The starting design is an antibody Fv that lies across a helical face of the biofilm regulator BssR from Shigella flexneri. Every structure and change in binding described here is predicted; none is measured.

The target sequence is: MFVDRQRIDLLNRLIDARVDLAAYVQLRKAKGYMSVSESNHLRDNFFKLNRELHDKSLRLNLHLDQEEWSALHHAEEALATAAVCLMSGHHDCPTVITVNADKLENCLMSLTLSIQSLQKHAMLEKA

The starting design is: VH: QVQLQESGPGLVKPSETLSLTCTVSGFSYGIDLFHWVRQAPGKGLEWLGVIDTTGITFYNTPFTSRLTISVDTSKNQFSLKLSSVTAADTAVYYCARNDSPAIDHWGQGTLVTVSS VL: EIVLTQSPDFQSVTPKEKVTITCRASQSVKDDLHWYQQKPDQSPKLLIKHASKLLSGIPSRFSGSGSGTDFTLTINSLEAEDAATYYCQQFDDLPFTFGQGTKLEIK

This is the structural model for those sequences.
């Protein structure tokens, strides 16, 4: 009963995180650097979502098939890796950071594939 | 059932731009990913790049300066432009769809020959 | 870039025999390794995803195994229609890459 709402809620949060990461990567590639404040804000949001995914996936494990479980784990890893990357860049001055764009692109692709997989499972269950 | 069809000129002159379009019978619910893959005659498969339905692209390293992939969701189309072509770019070009963490649907392919 | 090396490059096989094709990755791709079949003059066809998950409609004589860097595609009782080129492909890290291919022919 509540599992379907929890899956839809998790999926929507992952989609929002993907939108935010995609926007960050686009600007990072265009400008070559980003503000520390902007990067830390995104990092904090990703750590928060990563922790919520971890806690909810443990409670949802009995209700997930193996492919859904794998998709959630890959999303968890991508968010954690992206969050670390957002604070691990080079500083030309205290207010700017140059993060590893290639690593963020890998995280973005992994998150995208996870969302795609979860969206398909949500549609199959409704059918 | 998803179907993909490549279209474009089969002959391109050296130094010009190779331009192909893939027409998809329909996008699925949510995010879709579409790939371009090529195969030189008698050779293996070479991944060129991918685009998602929101327009985000990733290119294979040797092609980052020459390749542009774009999508038009209103027309159910995505396209490839490869600039400054040489005979080495002669290949069958496939458009393909990533529907679950693998490429599960392929177009029939179109041969593009780069020749004077 | 992750390089996938297949073995063998070519094999001539007798129907009903067991065939084993290997794919070795230059670094761990976890289970993000997929297998494709390409018959002459046809597009590739996905056989196995995530190293071992057989797609619906693919004959059960096909199986896949492995994780990390070493993967195997097995055809337990070869049929004439299985004459094709087989490719592995990794989806773990950009850029995505294919193995060089393994061509199977019928004796």
């Amino acid at each position: 009963m509540f599992v379907d709402r929890q899956r839809i809620d998790l999926l929507n949060r992952l989609i929002d995180a993907r939108v935010d990461l995609a926007a960050y990567v686009q600007l990072r590639k265009a400008k070559g650097y980003m503000s520390v404040s902007e990067s830390n804000h995104l990092r904090d949001n990703f750590f928060k979502l990563n922790r919520e995914l971890h806690d909810k996936s443990l409670r949802l494990n009995l209700h997930l098939d193996q492919e859904e479980w794998s998709a959630l784990h890959h999303a968890e890893e991508a968010l954690a890796t992206a969050a670390v990357c957002l604070m691990s860049g080079h500083h030309d001055c205290p207010t700017v950071i140059t993060v590893n764009a290639d690593k963020l692109e890998n995280c973005l692709m992994s998150l995208t594939l996870s969302i795609q997989s979860l969206q398909k499972h949500a549609m199959l269950e409704k059918a | 059932q998803v179907q993909l069809q490549e279209s474009g000129p089969g002959l391109v002159k050296p130094s010009e731009t190779l331009s192909l379009t893939c027409t998809v019978s329909g996008f699925s619910y949510g995010i879709d990913l579409f790939h371009w893959v090529r195969q030189a005659p008698g050779k293996g498969l070479e991944w060129l790049g991918v685009i998602d339905t929101t327009g985000i692209t990733f290119y294979n390293t040797p092609f980052t300066s020459r390749l542009t992939i774009s999508v038009d969701t209103s027309k159910n189309q995505f396209s490839l432009k490869l600039s400054s072509v040489t005979a080495a770019d002669t290949a069958v070009y496939y458009c393909a769809r990533n529907d679950s963490p693998a490429i599960d649907h392929w177009g029939q392919g179109t041969l593009v020959t780069v020749s004077s | 870039e992750i390089v996938l090396t297949q073995s063998p490059d070519f094999q001539s096989v007798t129907p009903k025999e067991k065939v084993t094709i290997t794919c070795r990755a230059s670094q761990s791709v976890k289970d993000d390794l997929h297998w494709y079949q390409q018959k002459p003059d046809q597009s590739p066809k996905l056989l196995i995803k995530h190293a071992s998950k057989l797609l619906s409609g693919i004959p059960s004589r096909f199986s896949g195994s492995g994780s990390g860097t070493d993967f195997t595609l097995t055809i337990n009782s070869l049929e004439a229609e299985d004459a094709a080129t087989y490719y592995c492909q990794q989806f773990d890290d950009l850029p995505f890459t294919f193995g060089q291919g393994t061509k199977l022919e019928i004796k």

Numbering is sequential along each chain. Binder residues carry HC (heavy chain) or LC (light chain), and unprefixed residues belong to BssR. HC L33, HC F58, LC L94 and LC F96 gather around M109, while LC F91 rests on L113. Around this nonpolar centre, HC N98 hydrogen-bonds to Q116, and salt bridges join HC D52 to R18, HC D99 to K120 and LC K49 to E67. Each design is made from, and compared with, the best so far, called the template.

Consider HC I56E/N98Q/S100R, which is predicted to hurt binding severely. No reliable pose emerges, so contacts cannot explain the loss. Disturbing the hydrogen bonds from HC N98 to Q116, or replacing a small serine with arginine near K120, could contribute.

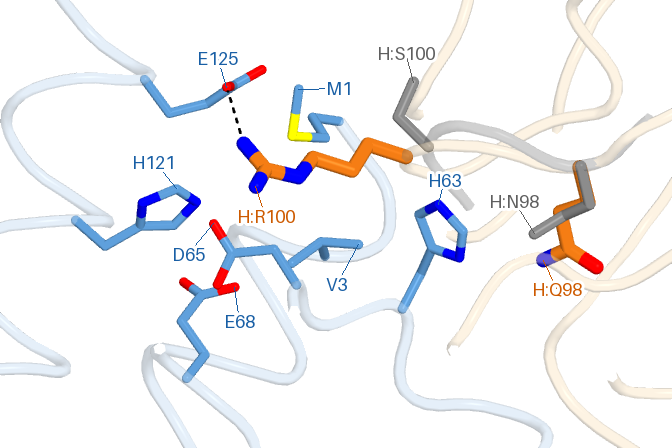
HC S100R/N98Q with the template superimposed, showing old side chains in gray, new ones in orange and target residues, including H63, D65 and E68, in blue. Only one of the repeated predictions is pictured each time, with dashes for its possible hydrogen bonds; the text follows the consensus of the predictions, so the two can differ.

The model says HC I31L with LC D32L/D93S strengthens the interface. HC L31 keeps the contacts with R18 and Q119 and adds nonpolar packing against T112 and I115. The LC sheds two acidic groups, along with a hydrogen bond to N106, and HC T54 loses its bond to R18. The contributions cannot be separated, and all three substitutions enter the template.

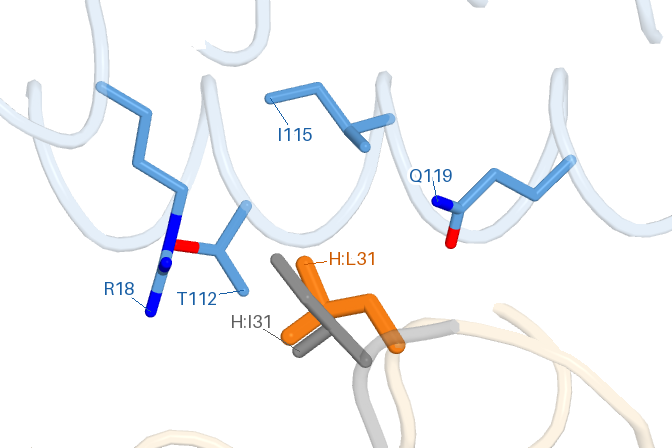
HC I31L with R18, T112, I115 and Q119.

HC Y29L/D32T/T54Q seems binding-neutral in the prediction. Leucine takes over tyrosine's packing on M123, suggesting that a ring is unnecessary there. The other two positions only graze Q116 and R18, before and after, and the template stands.

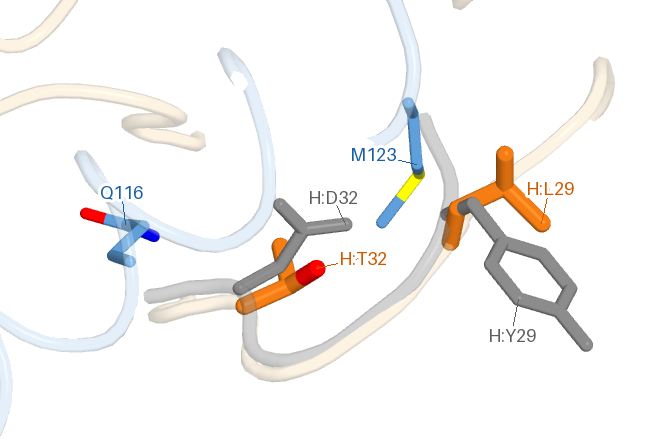
HC Y29L/D32T with Q116 and M123.

Turning to HC F58G/S100V, predicted binding probably suffers. Glycine removes the ring that covers E105, L108 and M109, while valine merely brushes Q116. Backbone hydrogen bonds to Q116 and Q119 also disappear. Uncovering part of the nonpolar centre is a plausible cost.

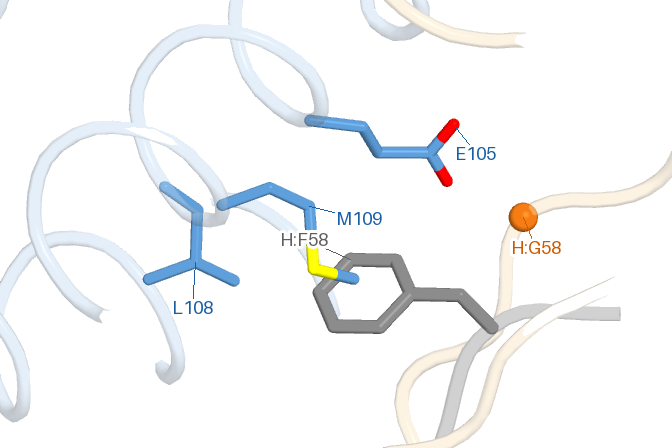
HC F58G with E105, L108 and M109.

According to the model, HC L33H/D52Y weakens the interface. The Fv adopts a different pose, with histidine against N106 and tyrosine against H74 and L113. Losing both leucine's packing on M109, T112 and L113 and aspartate's salt bridge to R18 may leave too little to hold the original orientation.

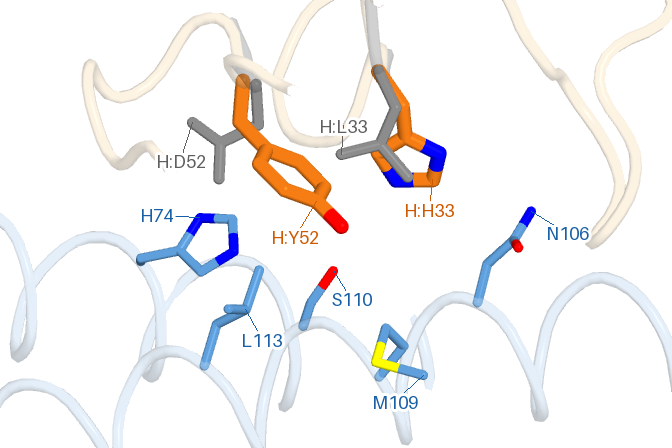
HC L33H/D52Y with the template superimposed, showing H74, N106, M109 and L113.

HC Y29D/S100G appears neutral for computed binding. Aspartate gives up the contact with M123, and glycine, like serine before it, only skims the surface around Q116. Neither original side chain seems essential, though neither substitution is kept.

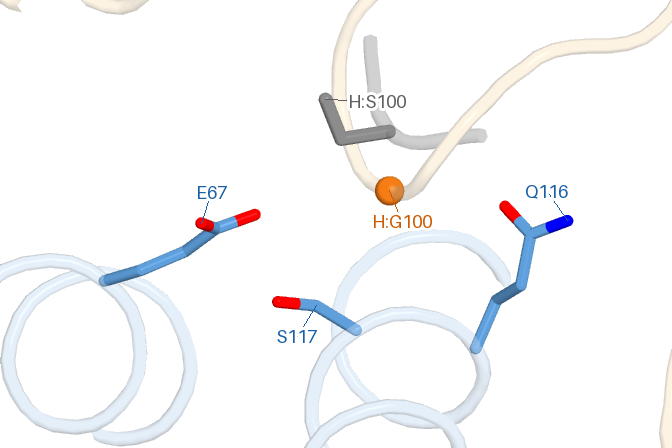
HC S100G with E67, Q116 and S117.

Next comes HC F58Y/P101D, which probably hurts predicted binding. Tyrosine retains E105 but lets go of L108 and M109, and aspartate presses a charge against nonpolar L113, where shedding water is likely costly. The HC N98 bonds to Q116 and the LC K49 bridge to E67 are also lost.

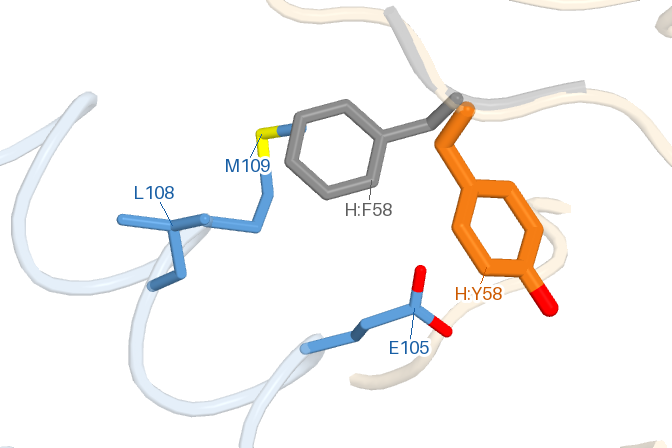
HC F58Y with E105, L108 and M109.

In the model, HC Y29L with LC K53R/S93Q leaves the interface about as strong. Leucine again meets M123, arginine preserves lysine's salt bridge to E67 while reaching Q66, and glutamine stays at the fringe of N106. These exchanges largely reproduce existing interactions, which may explain the unchanged result.

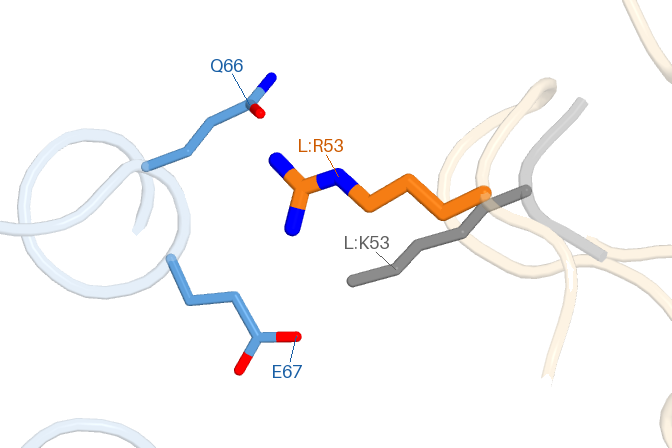
LC K53R with Q66 and E67.

HC I56Y/N98Y with LC F91G also looks neutral in the prediction. HC Y56 turns a marginal position into packing on A22, Q26, E105 and L108, with a hydrogen bond to E105. HC Y98 trades hydrogen bonds for packing on L113 and Q116. These gains may be offset by removing the LC F91 ring from L113 and by HC F58 leaving L108 and M109.

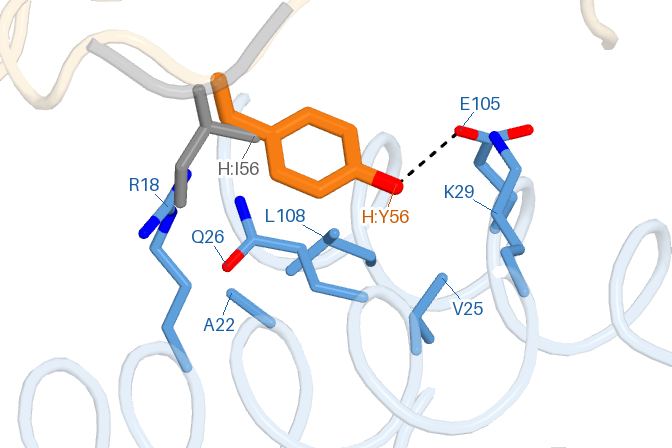
HC I56Y with A22, Q26, E105 and L108.

Now take HC L31Q/L33Y with LC K53R, for which predicted binding falls sharply. The Fv finds no dependable placement. Because LC K53R is tolerated in an earlier design, suspicion falls on replacing the two leucines that flank T112 with a polar amide and a bulky ring.

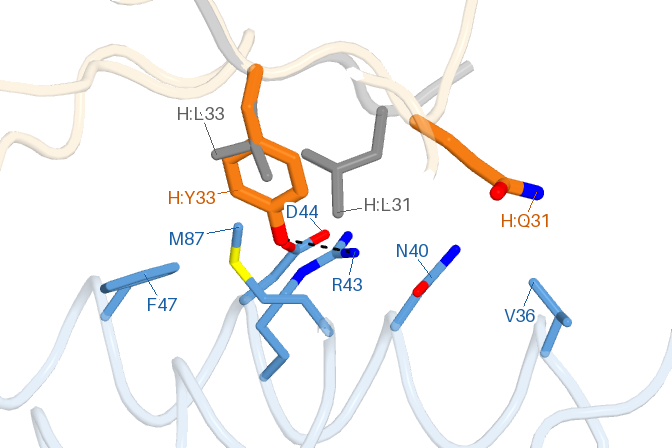
HC L31Q/L33Y with the template superimposed, showing N40, R43, D44 and F47.

The model finds that HC I56L/S100N with LC K53T leaves the interface intact. Leucine settles onto L108, and asparagine bonds to the backbone of L113 while packing on Q116 and S117. Threonine forfeits the salt bridge to E67, possibly cancelling those additions.

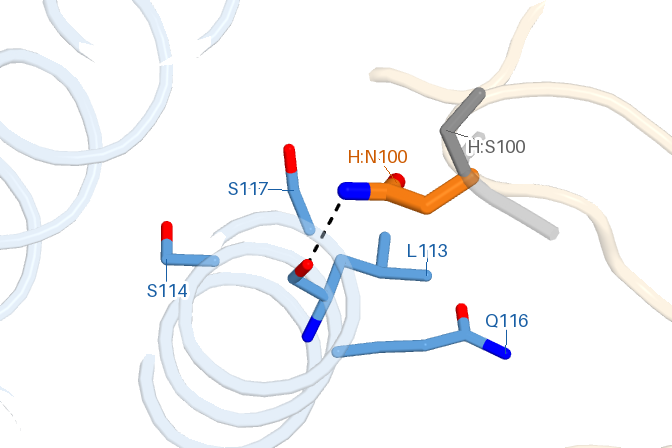
HC S100N with L113, S114, Q116 and S117.

HC G30L with LC F96N is expected to hurt binding. HC position 30 remains scarcely in contact with Q119, whereas asparagine loses the ring's hold on M109. Methionine packs well against aromatic faces, so thinning its enclosure is a reasonable, though unisolated, explanation.

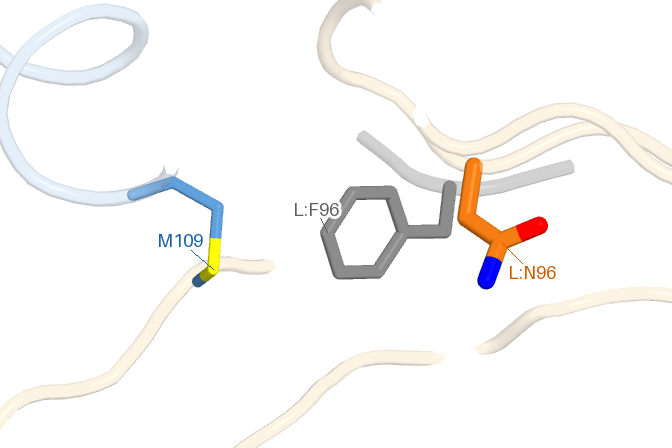
LC F96N with M109.

For HC Y29D/S100N with LC K53T, predicted binding hardly changes. Aspartate stays against M123 this time, and asparagine hydrogen-bonds to E67 and S117. E67 thus gains one polar partner as it loses the lysine, apparently an even exchange.

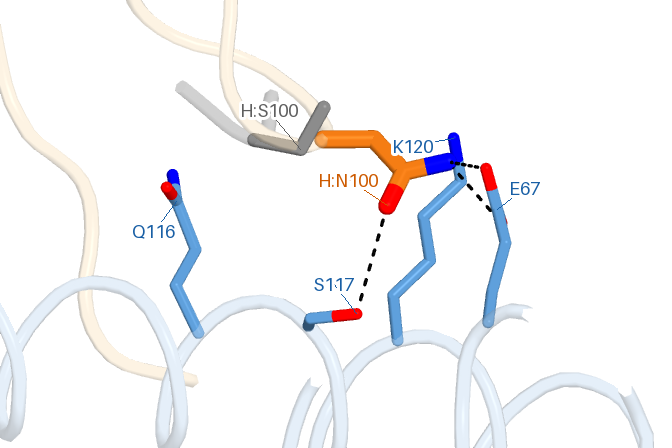
HC S100N with E67, Q116, S117 and K120.

The model says HC Y29D/L31I/L33I strengthens the interface. HC I33 keeps M109, T112 and L113 and adds Q116, while HC D29 retains M123. The restored HC I31 gives up T112 and I115. Nearby, HC V50 meets M109, HC I56 meets L108 and HC T54 regains R18. Differently branched side chains may seat the HC more closely, although no single substitution can be credited. All three pass into the template.

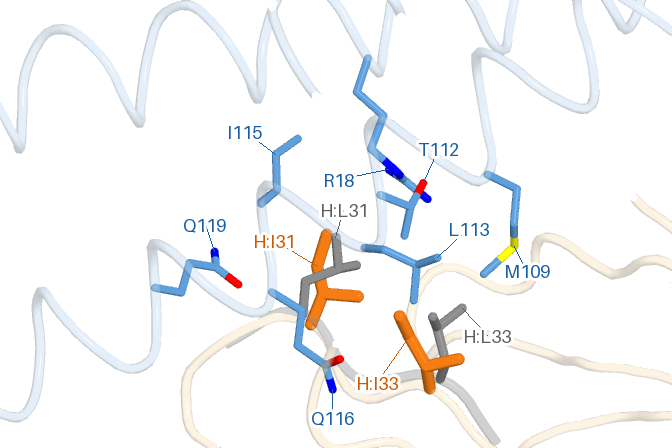
HC L31I/L33I with R18, M109, T112, L113 and Q116.

HC G30N/D99E seems binding-neutral as modelled. Asparagine gains packing on Q119, but the longer glutamate fails to keep aspartate's salt bridge to K120. That bridge is either dispensable or compensated, and the template is unchanged.

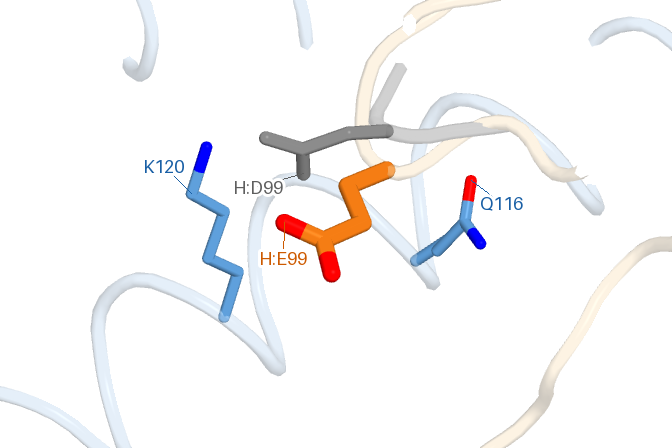
HC D99E with Q116 and K120.

Consider next HC P101F/D104A, which is predicted to help binding. Where proline makes no lasting contact, phenylalanine lies against A71, H74, L113 and S114, plausibly extending the nonpolar centre across two helices. HC position 104 stays clear of the target, but an indirect effect on the loop cannot be excluded. Both substitutions are carried forward.

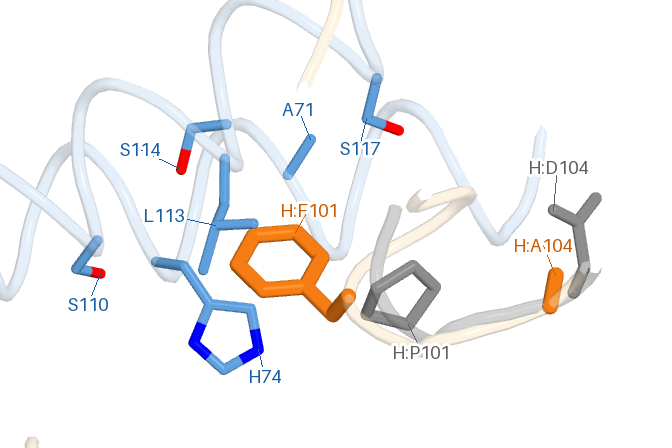
HC P101F/D104A with A71, H74, L113 and S114.

By the model's account, HC T54D/I56L leaves the interface much as it is. Aspartate converts a hydrogen bond with R18 into a salt bridge, perhaps adding little because HC D52 already pairs with that charge. Leucine simply replaces isoleucine on L108.

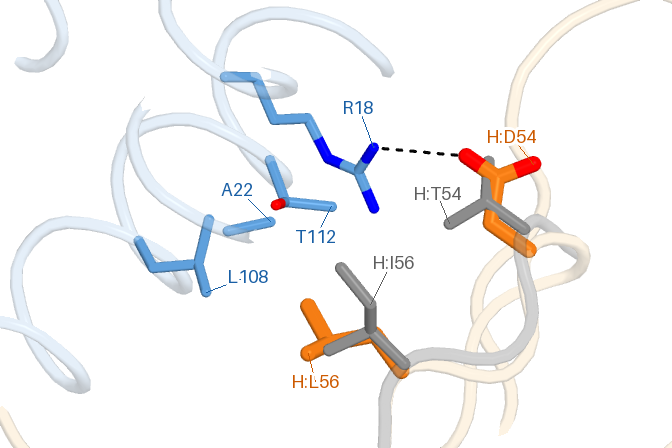
HC T54D/I56L with R18, A22, L108 and T112.

HC I31L/N98L with LC K53T appears neutral for predicted binding. HC L31 reaches I115 again, and HC L98 exchanges hydrogen bonds to Q116 for packing on L113 and Q116, suggesting that either chemistry can serve. LC position 53 has no stable contact before or after.

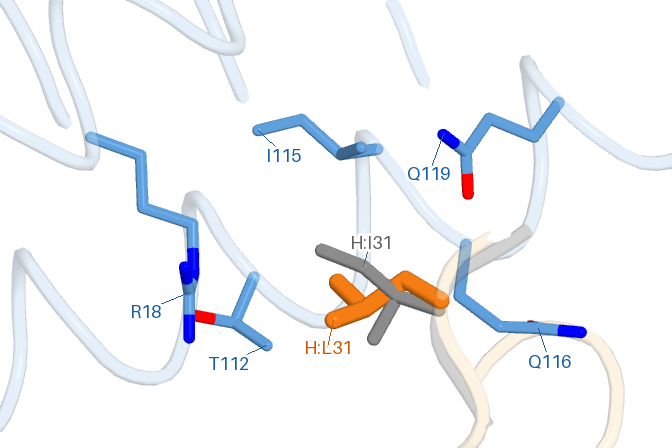
HC I31L with R18, T112, I115, Q116 and Q119.

With HC I31E/F101N and LC F91V, predicted binding drops steeply. Glutamate forms a salt bridge to R18 but loses T112 and the backbone bond to Q119. Asparagine and valine strip two rings from L113, and HC I33 slips off M109. The new charge pair apparently cannot repay so much lost packing.

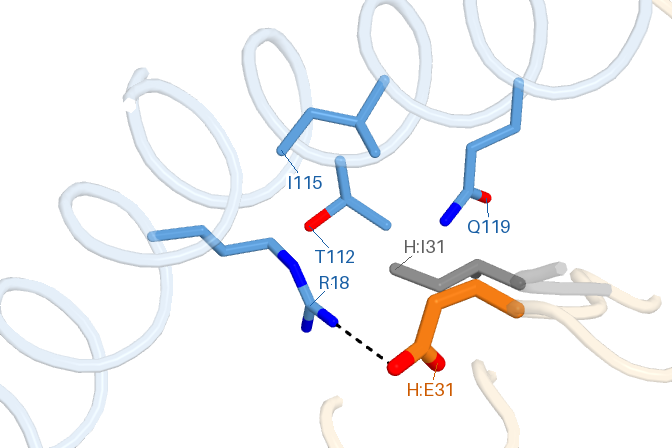
HC I31E with R18, T112, I115 and Q119.

The best design overall carries HC Y29D/L33I/P101F/D104A and LC D32L/D93S. Its interface is confidently modelled, and it is predicted to bind far better than the starting design.

Its sequence is: VH: QVQLQESGPGLVKPSETLSLTCTVSGFSDGIDIFHWVRQAPGKGLEWLGVIDTTGITFYNTPFTSRLTISVDTSKNQFSLKLSSVTAADTAVYYCARNDSFAIAHWGQGTLVTVSS VL: EIVLTQSPDFQSVTPKEKVTITCRASQSVKDLLHWYQQKPDQSPKLLIKHASKLLSGIPSRFSGSGSGTDFTLTINSLEAEDAATYYCQQFDSLPFTFGQGTKLEIK

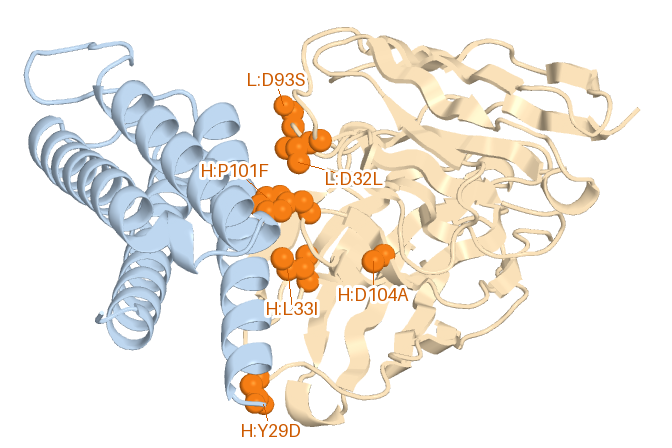
The whole final complex, with BssR in pale blue, the binder in pale orange and side chains that differ from the start as orange spheres.

Against BssR, the predictions favor continuous nonpolar cover over L108, M109, T112 and L113. That means aliphatic side chains at HC 31 and HC 33, and phenylalanines at HC 58, LC 96 and HC 101, the last reaching A71 and H74. Around this centre, the best design pairs HC D52 with R18, LC K49 with E67 and LC K30 with E77, while HC 29, HC 54 and LC 53 accept varied side chains. Since substitutions are tested in groups, these preferences remain inferences. The predictions disfavor polar or charged replacements at HC 31, HC 33 and HC 101 and the removal of rings around M109, and they give little reward for extra polar contacts at the rim.